# Changing a nanobody step by step against a DUF3052 family protein

The target is a DUF3052 family protein from Alphaproteobacteria: MTGPVDVVHLFALAAADLDPALAFLRRRIAQDGMIWVSWPKKSAKVPTDLTEDVIRASALRNNLVDVKVCSVDEIWSGLKLVVPKALRTG

The starting nanobody, numbered sequentially along its chain, is: QVQLQESGGGLVQAGGSLRLSCTTSGFTSDINLMSWFRQAPGEEREFVGAIDLIDGSTDYADSVKGRFTISRDNAKNTFYLQMNSLKTEDTAVYYCAALRISLSPDSRLTYYWGQGTQVTVSS

Predicted complex (target, then binder):
Amino acid sequence: MTGPVDVVHLFALAAADLDPALAFLRRRIAQDGMIWVSWPKKSAKVPTDLTEDVIRASALRNNLVDVKVCSVDEIWSGLKLVVPKALRTG
Amino acid sequence: QVQLQESGGGLVQAGGSLRLSCTTSGFTSDINLMSWFRQAPGEEREFVGAIDLIDGSTDYADSVKGRFTISRDNAKNTFYLQMNSLKTEDTAVYYCAALRISLSPDSRLTYYWGQGTQVTVSS
């Protein structure tokens, strides 16, 4: 693995699993890169403790901010995370 | 096939120490993070700490910082969790977990879990 990553799309089910993944990815993405986190919609009936607010809190703990929410498909919602402008380097 | 097996759990008095082992096999090159989690009865799974398999850096939950240390022995395909200054609140089943993250536009987060080992800290 070399150089910063521009785009990563994660599919997640549990808040405890998400935090360490975001910490790892925060060190690897480009300063203008993005991380999409997808989690199941309530209508999908998949067990999860993830919500938009939970993901936003996890992102903030890892020096990331959300900038966009959307429906990915019938099962998955998505939240776009980026490095805050104030924390970007270079 | 990715497999993880924890060992080293047991009963220990508060203030004591214990070292857990996680023996691994079948790791692929896109497994990039090895983590320890714990779960007490009736509670959700809690992150304990992780080691980045690319650069060796470690990170820990605030509740265990300064007391717990993760290390690895590549020759034995084994990761360790050294637990010092144990408290009754540390009582839980401890799991090691390998995280597969492909650093590409289509990355998917996949955890592979061990079966767990019980740690009981008595007062």

All structures and outcomes here come from comparing computer predictions of the complex, and none is measured.

## Step 1: Leu33 to Asp

Against the target, changing Leu33 to Asp makes for a worse predicted binder than the starting design, which remains the baseline. Leu33, in CDR1, rests against Pro20 and Phe24 on the target's helical face. With Asp there, the model cannot place the binder reliably, probably because a charged group loses water against these nonpolar rings and gains little in return.

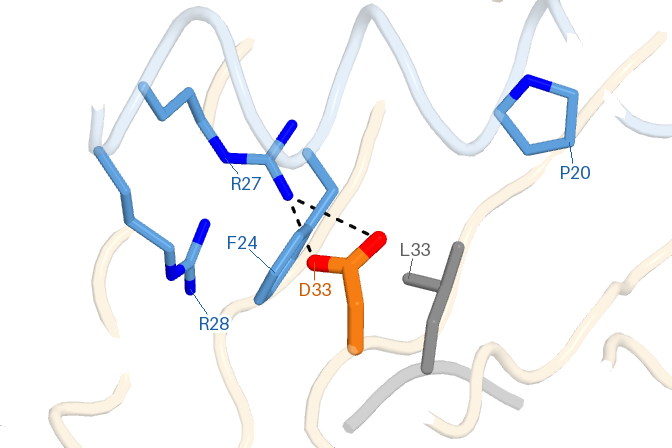
Leu33 to Asp near target Pro20, Phe24, Arg27 and Arg28, with the old side chain gray, the new one orange and target residues blue. Each close-up shows one of several predicted models, with close polar atoms joined by dashes; only those that persist from model to model count as bonds in the text.

## Step 2: Leu33 to Gly, Leu103 to Val, Ser107 to Val

Given Leu33 to Gly, Leu103 to Val and Ser107 to Val, the model expects diminished binding and finds no convincing arrangement. In the baseline's CDR3, Leu103 meets target Val5, while Ser107 grazes target Val8 and His9. Glycine removes the side chain covering target Pro20 and Phe24, a plausible cost, though the changes cannot be judged separately.

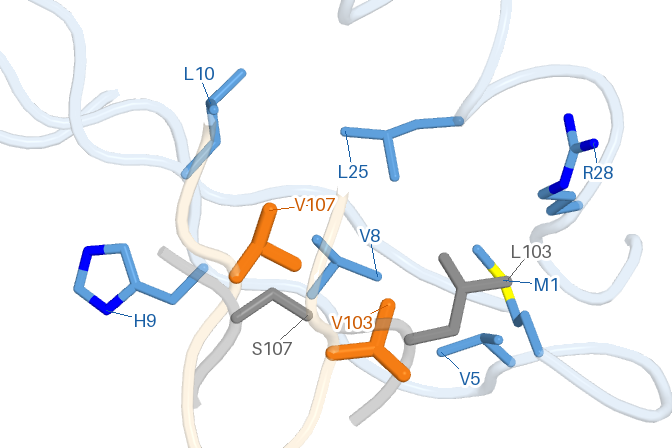
Ser107 to Val and Leu103 to Val, with target Val5, Val8 and His9.

## Step 3: Asn32 to Val, Pro105 to Arg, Ser107 to Gly

Swap Asn32 to Val, Pro105 to Arg and Ser107 to Gly, and the binder ends up weaker in prediction, its placement uncertain. Asn32 in CDR1 lies against target Phe24, and Pro105 and Ser107 skim the target strand from Val7 to His9. Removing a proline while adding a glycine may loosen CDR3. The baseline stays.

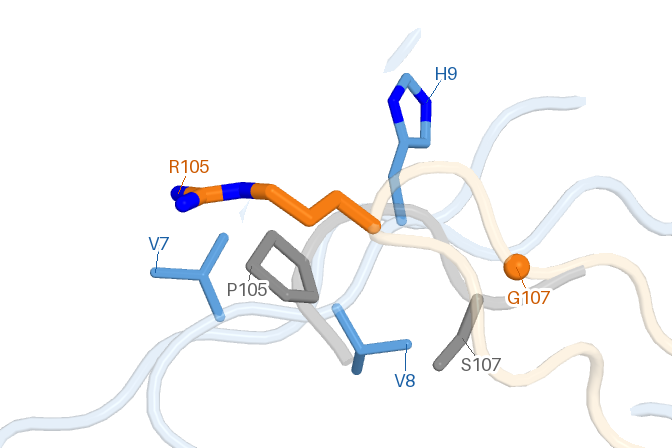
Ser107 to Gly and Pro105 to Arg beside target Val7, Val8 and His9.

## Step 4: Ile101 to Thr, Pro105 to Tyr, Tyr111 to Met

The binder with Ile101 to Thr, Pro105 to Tyr and Tyr111 to Met is predicted to underperform the baseline. Within CDR3, Ile101 contacts target Phe24 and Leu25, and Tyr111 hydrogen-bonds to the backbone of target Asp17. Threonine offers less nonpolar surface and methionine has no hydroxyl. Either could matter, but the modelled complex is too uncertain to tell.

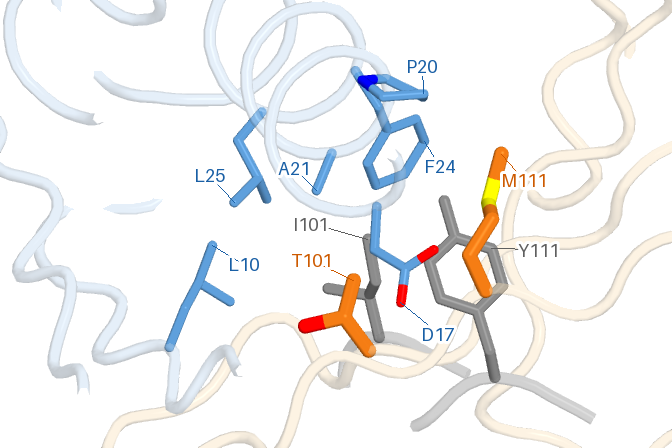
Tyr111 to Met and Ile101 to Thr, with target Asp17, Phe24 and Leu25.

## Step 5: Ile31 to Asp, Asn32 to Val, Asp106 to Ser

If Ile31 to Asp, Asn32 to Val and Asp106 to Ser are tested together, the design is predicted to come out far ahead, so it becomes the baseline. Ile31 in CDR1 has no steady partner, whereas Asp31 forms a salt bridge with target Arg28, which gives up its bridge to binder Asp55. Val32 touches target Phe24 more lightly than Asn does, and position 106 makes no lasting contact either way.

Elsewhere, binder Leu99 gains target Phe24, binder Ile101 reaches target Arg28, and binder Leu109 bonds backbone to backbone with target His9. Binder Phe37 and Ile54 lose target Ala16 and Phe24, respectively. An acid facing an arginine is an appealing explanation, but this step cannot assign the credit.

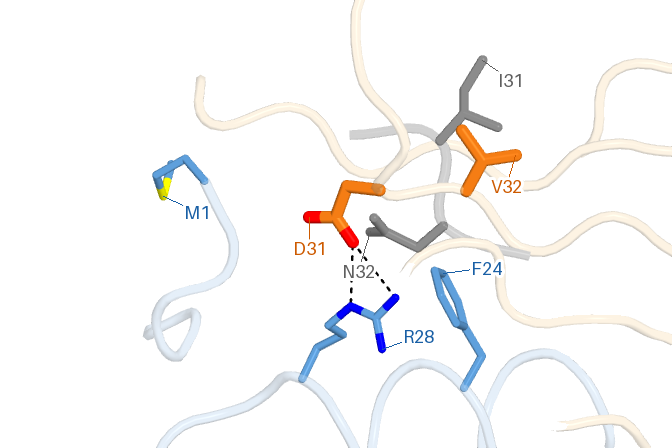
Ile31 to Asp and Asn32 to Val near target Phe24 and Arg28, with the old binder laid onto the new pose.

## Step 6: Asp31 to Trp, Arg108 to Thr, Thr110 to Phe

Changing Asp31 to Trp, Arg108 to Thr and Thr110 to Phe makes for a worse predicted binder. Trp31 forfeits the salt bridge to target Arg28 and finds no replacement, while CDR3 positions 108 and 110 meet target Phe11 much as before. Some packing appears elsewhere, but binder Leu99 and Ile101 both lose target Phe24, and Ile101 also loses target Leu25. These losses probably outweigh the gains.

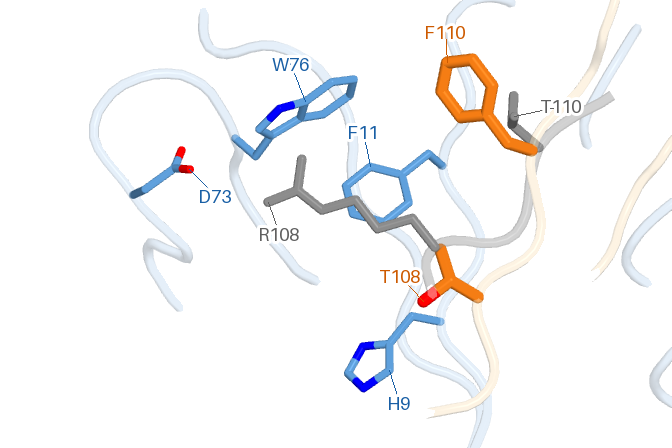
Arg108 to Thr and Thr110 to Phe, with target His9, Phe11, Asp73 and Trp76.

## Step 7: Asp55 to Trp, Ile101 to Tyr, Arg108 to Phe

With Asp55 to Trp, Ile101 to Tyr and Arg108 to Phe, the model expects greatly diminished binding and yields no dependable complex. Asp55 in CDR2 only brushes target Arg27, and Arg108 leans on target Phe11. Ile101 sits among target Phe24, Leu25 and Arg28, where a tyrosine ring may not fit, although any of the new aromatics could be responsible.

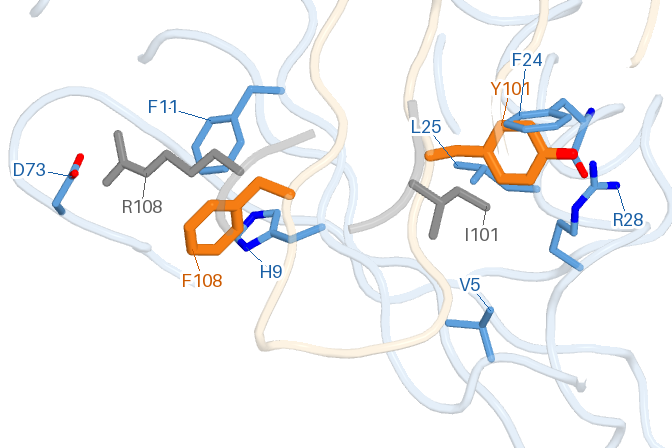
Ile101 to Tyr and Arg108 to Phe, overlaid on the baseline pose near target Phe11, Phe24 and Leu25.

## Step 8: Tyr111 to Leu

Swap Tyr111 to Leu and the binder ends up far weaker in the model, without a settled position. Tyrosine lies against target Asp17 and Ala21 and hydrogen-bonds to the Asp17 backbone. Leucine is shorter and its side chain cannot hydrogen-bond, which suggests that this site needs the ring, the hydroxyl or both.

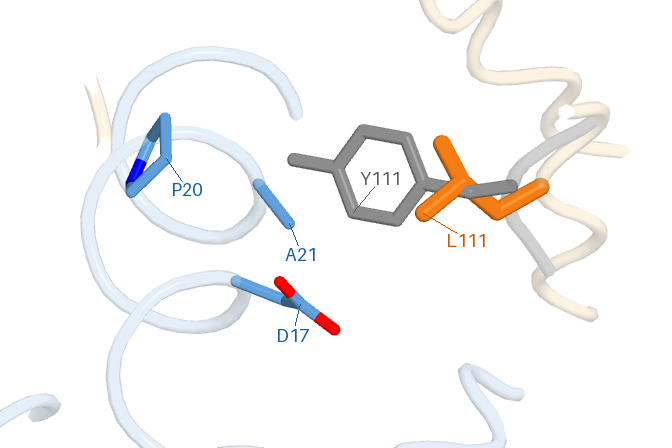
Tyr111 to Leu, overlaid on the baseline pose near target Asp17, Pro20 and Ala21.

## Step 9: Leu33 to Gly, Leu99 to Asp, Leu103 to Tyr

The binder with Leu33 to Gly, Leu99 to Asp and Leu103 to Tyr is computed to fall far short of the baseline and cannot be placed with confidence. Leu33 and CDR3's Leu99 together cover target Pro20, Ala21 and Phe24, while Leu103 meets target Met1. Stripping one side chain from that helical patch and charging another probably spoils its hydrophobic fit.

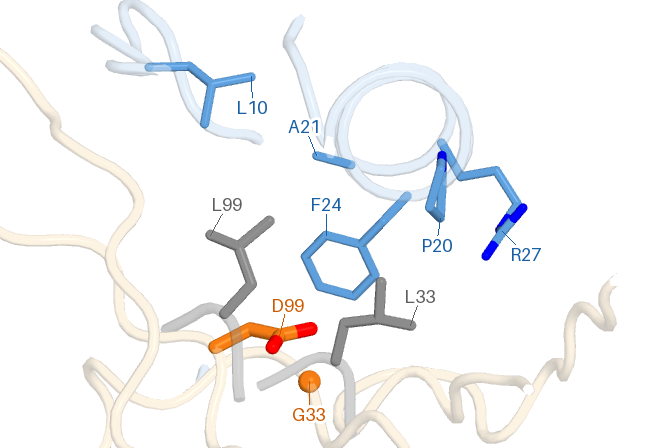
Leu33 to Gly and Leu99 to Asp, with target Pro20, Ala21 and Phe24.

## Step 10: Ser107 to Gly

If Ser107 to Gly is tested, it is expected to come out about level with the baseline. Serine's faint contact with target His9 becomes a hydrogen bond between backbones, and framework Glu44 comes against target Asp49. Glycine's flexibility, or the meeting of like charges, may offset the new bond. The change is not kept.

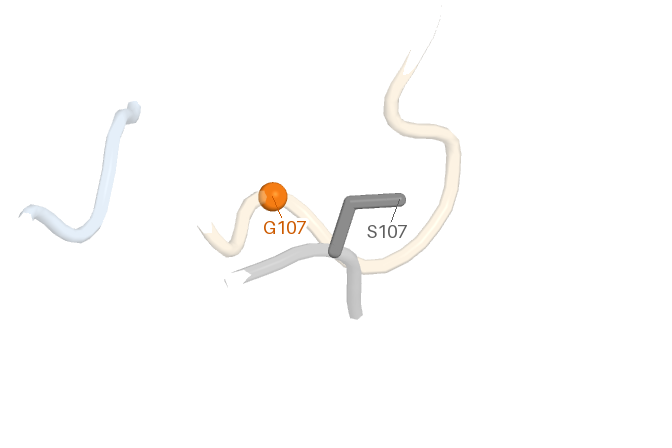
Ser107 to Gly, with no target residue close enough to be drawn.

## Step 11: Ile101 to Asp, Leu103 to Tyr, Ser107 to Gln

Against the target, Ile101 to Asp, Leu103 to Tyr and Ser107 to Gln make for essentially unchanged predicted binding. Position 101 loses target Phe24, Leu25 and Arg28, and binder Asp31 loses its salt bridge. In exchange, Tyr103 hydrogen-bonds to the backbone of target Met1, and Gln107 contacts target Val8 while pairing its backbone with target His9. The gains seem to balance the losses, and the baseline stays.

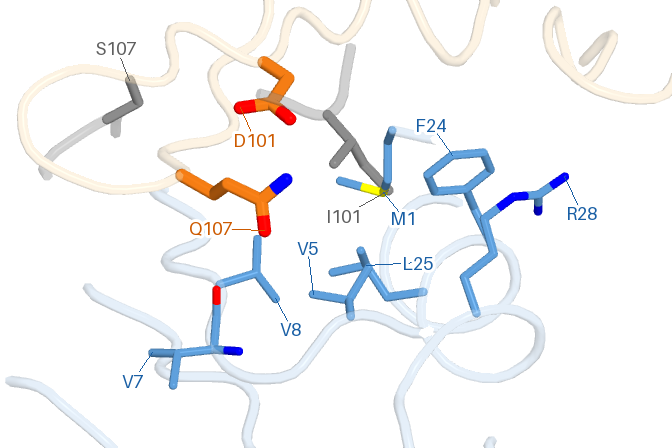
Ile101 to Asp and Ser107 to Gln, with target Met1, Val8, Phe24, Leu25 and Arg28.

## Step 12: Leu99 to Met, Ile101 to Trp, Thr110 to Met

Given Leu99 to Met, Ile101 to Trp and Thr110 to Met, the model expects sharply reduced binding, with no clear docking. Leu99 and Ile101 fit around target Ala21, Phe24 and Leu25, while Thr110 hardly reaches target Phe11. All the replacements are hydrophobic, so shape is the likelier problem, perhaps the bulk of tryptophan.

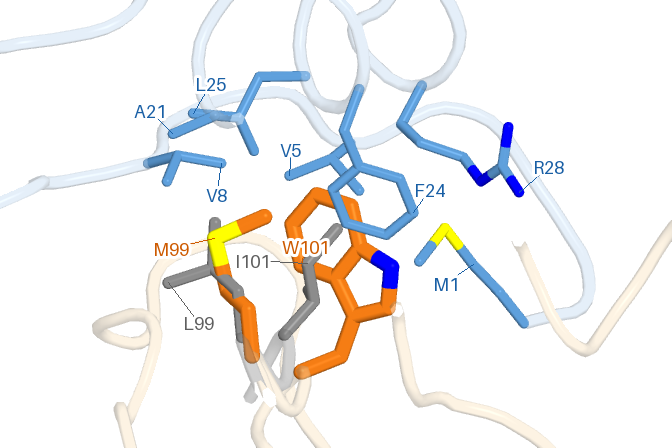
Ile101 to Trp and Leu99 to Met, with target Ala21, Phe24, Leu25 and Arg28.

## Step 13: Val32 to Asn

Swap Val32 back to Asn and the predicted binder ends up far weaker, losing its defined pose. This reversal isolates one change from step 5 and shows that the baseline depends on Val32. Its slight contact with target Phe24 does not explain so large an effect. Valine may instead help shape CDR1.

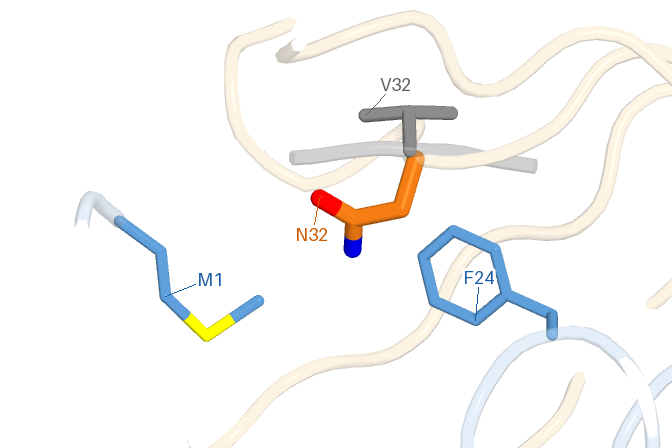
Val32 to Asn beside target Met1 and Phe24.

## Step 14: Leu109 to Ala

The binder with Leu109 to Ala is predicted to outbind the baseline, and replaces it. Leu109 in CDR3 makes backbone hydrogen bonds with target His9 and Phe11 and touches target Leu10 and Leu25. Alanine keeps only the His9 bond and the Leu25 contact, but binder Ser107 now bonds to the backbones of target Val7 and His9. The smaller side chain may let CDR3 settle better along the target strand.

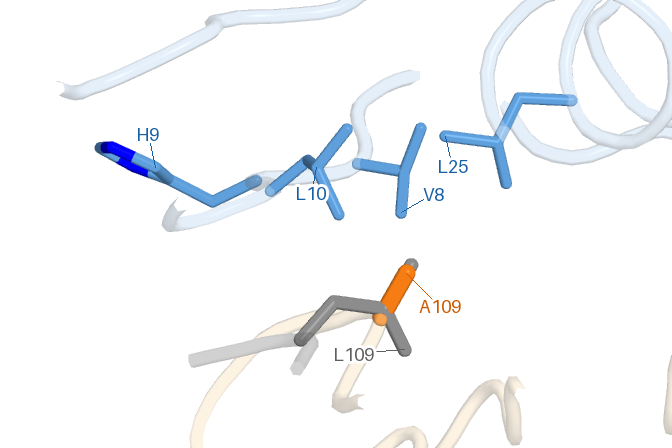
Leu109 to Ala, with target Val8, His9, Leu10 and Leu25.

## Step 15: Leu99 to Phe

If Leu99 to Phe is tested, it is expected to finish far behind the baseline. Leucine fits against target Ala21 and Phe24, whereas the variant has no trustworthy placement. Both side chains are nonpolar, so the larger, rigid ring probably lacks room against the helix.

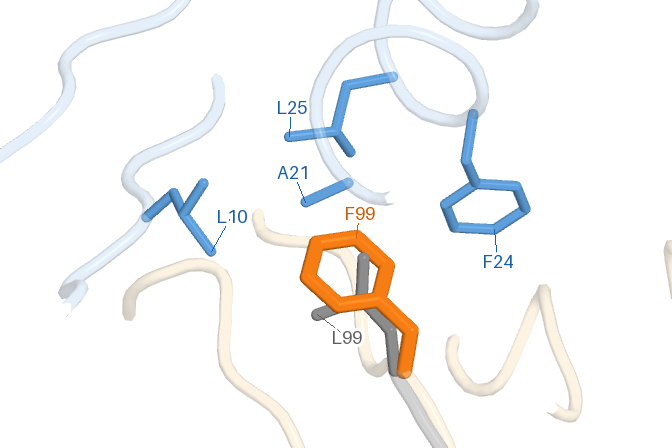
Leu99 to Phe, overlaid on the baseline pose near target Leu10, Ala21, Phe24 and Leu25.

## Step 16: Asp52 to Thr, Ala109 to Leu, Tyr111 to Gln

Changing Asp52 to Thr, Ala109 to Leu and Tyr111 to Gln makes for a far worse predicted binder of uncertain orientation. Asp52 in CDR2 touches target Phe24 and forms salt bridges with target Arg27 and Arg28, which neutral threonine cannot do. The other changes undo step 14 and remove the ring beside target Asp17, so each could contribute.

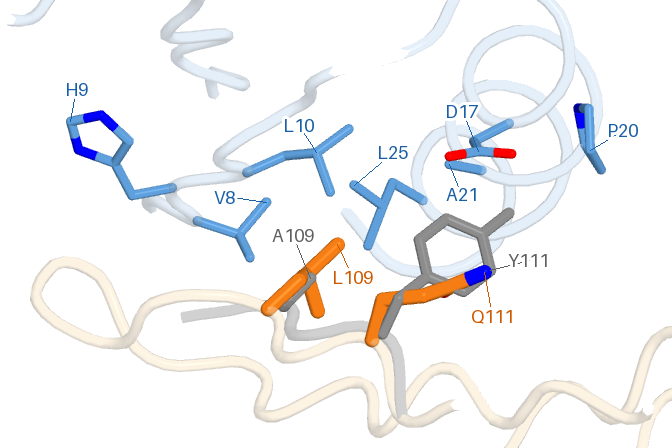
Ala109 to Leu and Tyr111 to Gln, overlaid on the baseline pose near target His9, Asp17 and Leu25.

## Step 17: Asp30 to Asn, Asp31 to Ile, Ser107 to Gly

Given Asp30 to Asn, Asp31 to Ile and Ser107 to Gly, the model expects much poorer binding and cannot settle on a complex. CDR1 loses both the acid that skirts target Arg28 and the one that bridges to it. Gly107 is tolerated in step 10, but serine now engages the target from Val7 to His9, so replacing it may cost more here.

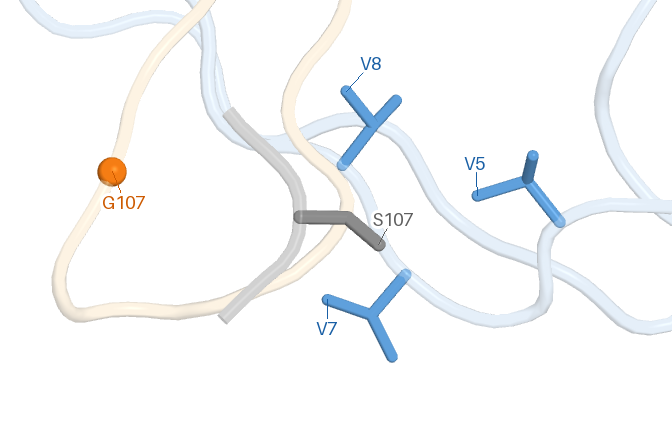
Ser107 to Gly, overlaid on the baseline pose near target Val5, Val7 and Val8.

## Step 18: Val32 to Tyr, Asp52 to Ile, Ile54 to Val

Swap Val32 to Tyr, Asp52 to Ile and Ile54 to Val, and modelled binding ends up far weaker, with the arrangement in doubt. Ile52 cannot pair with target Arg27 and Arg28, Val54 shortens a CDR2 side chain resting on that same Arg28, and Tyr32 replaces the valine that matters in step 13. Their shares of the loss are unknown.

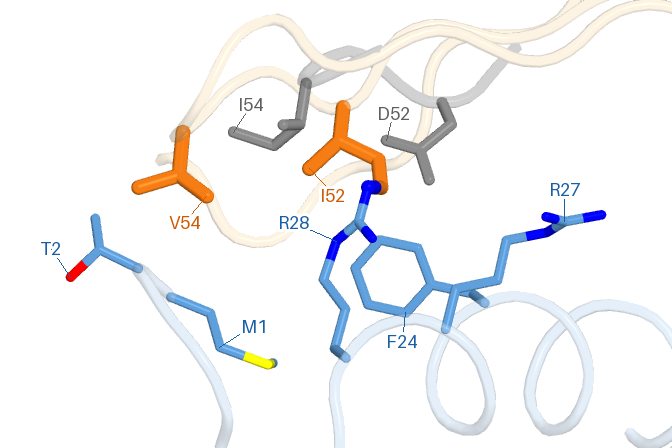
Asp52 to Ile and Ile54 to Val, with target Phe24, Arg27 and Arg28.

## The resulting design

The best design comes from step 14 and carries Ile31 to Asp, Asn32 to Val, Asp106 to Ser and Leu109 to Ala. It is predicted to bind far better than the start, with moderate confidence in the modelled interface.

Its sequence is: QVQLQESGGGLVQAGGSLRLSCTTSGFTSDDVLMSWFRQAPGEEREFVGAIDLIDGSTDYADSVKGRFTISRDNAKNTFYLQMNSLKTEDTAVYYCAALRISLSPSSRATYYWGQGTQVTVSS

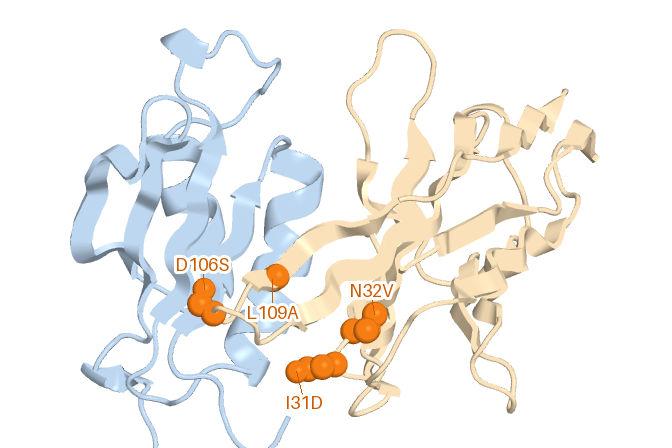
The whole final complex, with the target pale blue, the binder pale orange and side chains that differ from the start as orange spheres.

## What this target wants from a binder

The predictions favor medium-sized aliphatic side chains at binder positions 33, 99 and 101, covering target Pro20, Ala21, Phe24 and Leu25. At one end of this patch, binder Asp31 and Asp52 supply negative charge for target Arg28, with Asp52 also reaching target Arg27. At the other, binder Tyr111 and Arg45 hold target Asp17, and framework Phe37 and Phe47 cover target Pro20.

Along the target strand, the predictions favor backbone hydrogen bonds from binder Ser107 and a small Ala109. They also strongly prefer Val to Asn at binder position 32, despite its light contact.

They disfavor Asp at 33, Phe at 99 and Leu at 111, each tried alone. On the weaker evidence of combined changes, they also argue against aromatics at 101 and against removing the acids that face the target's arginines.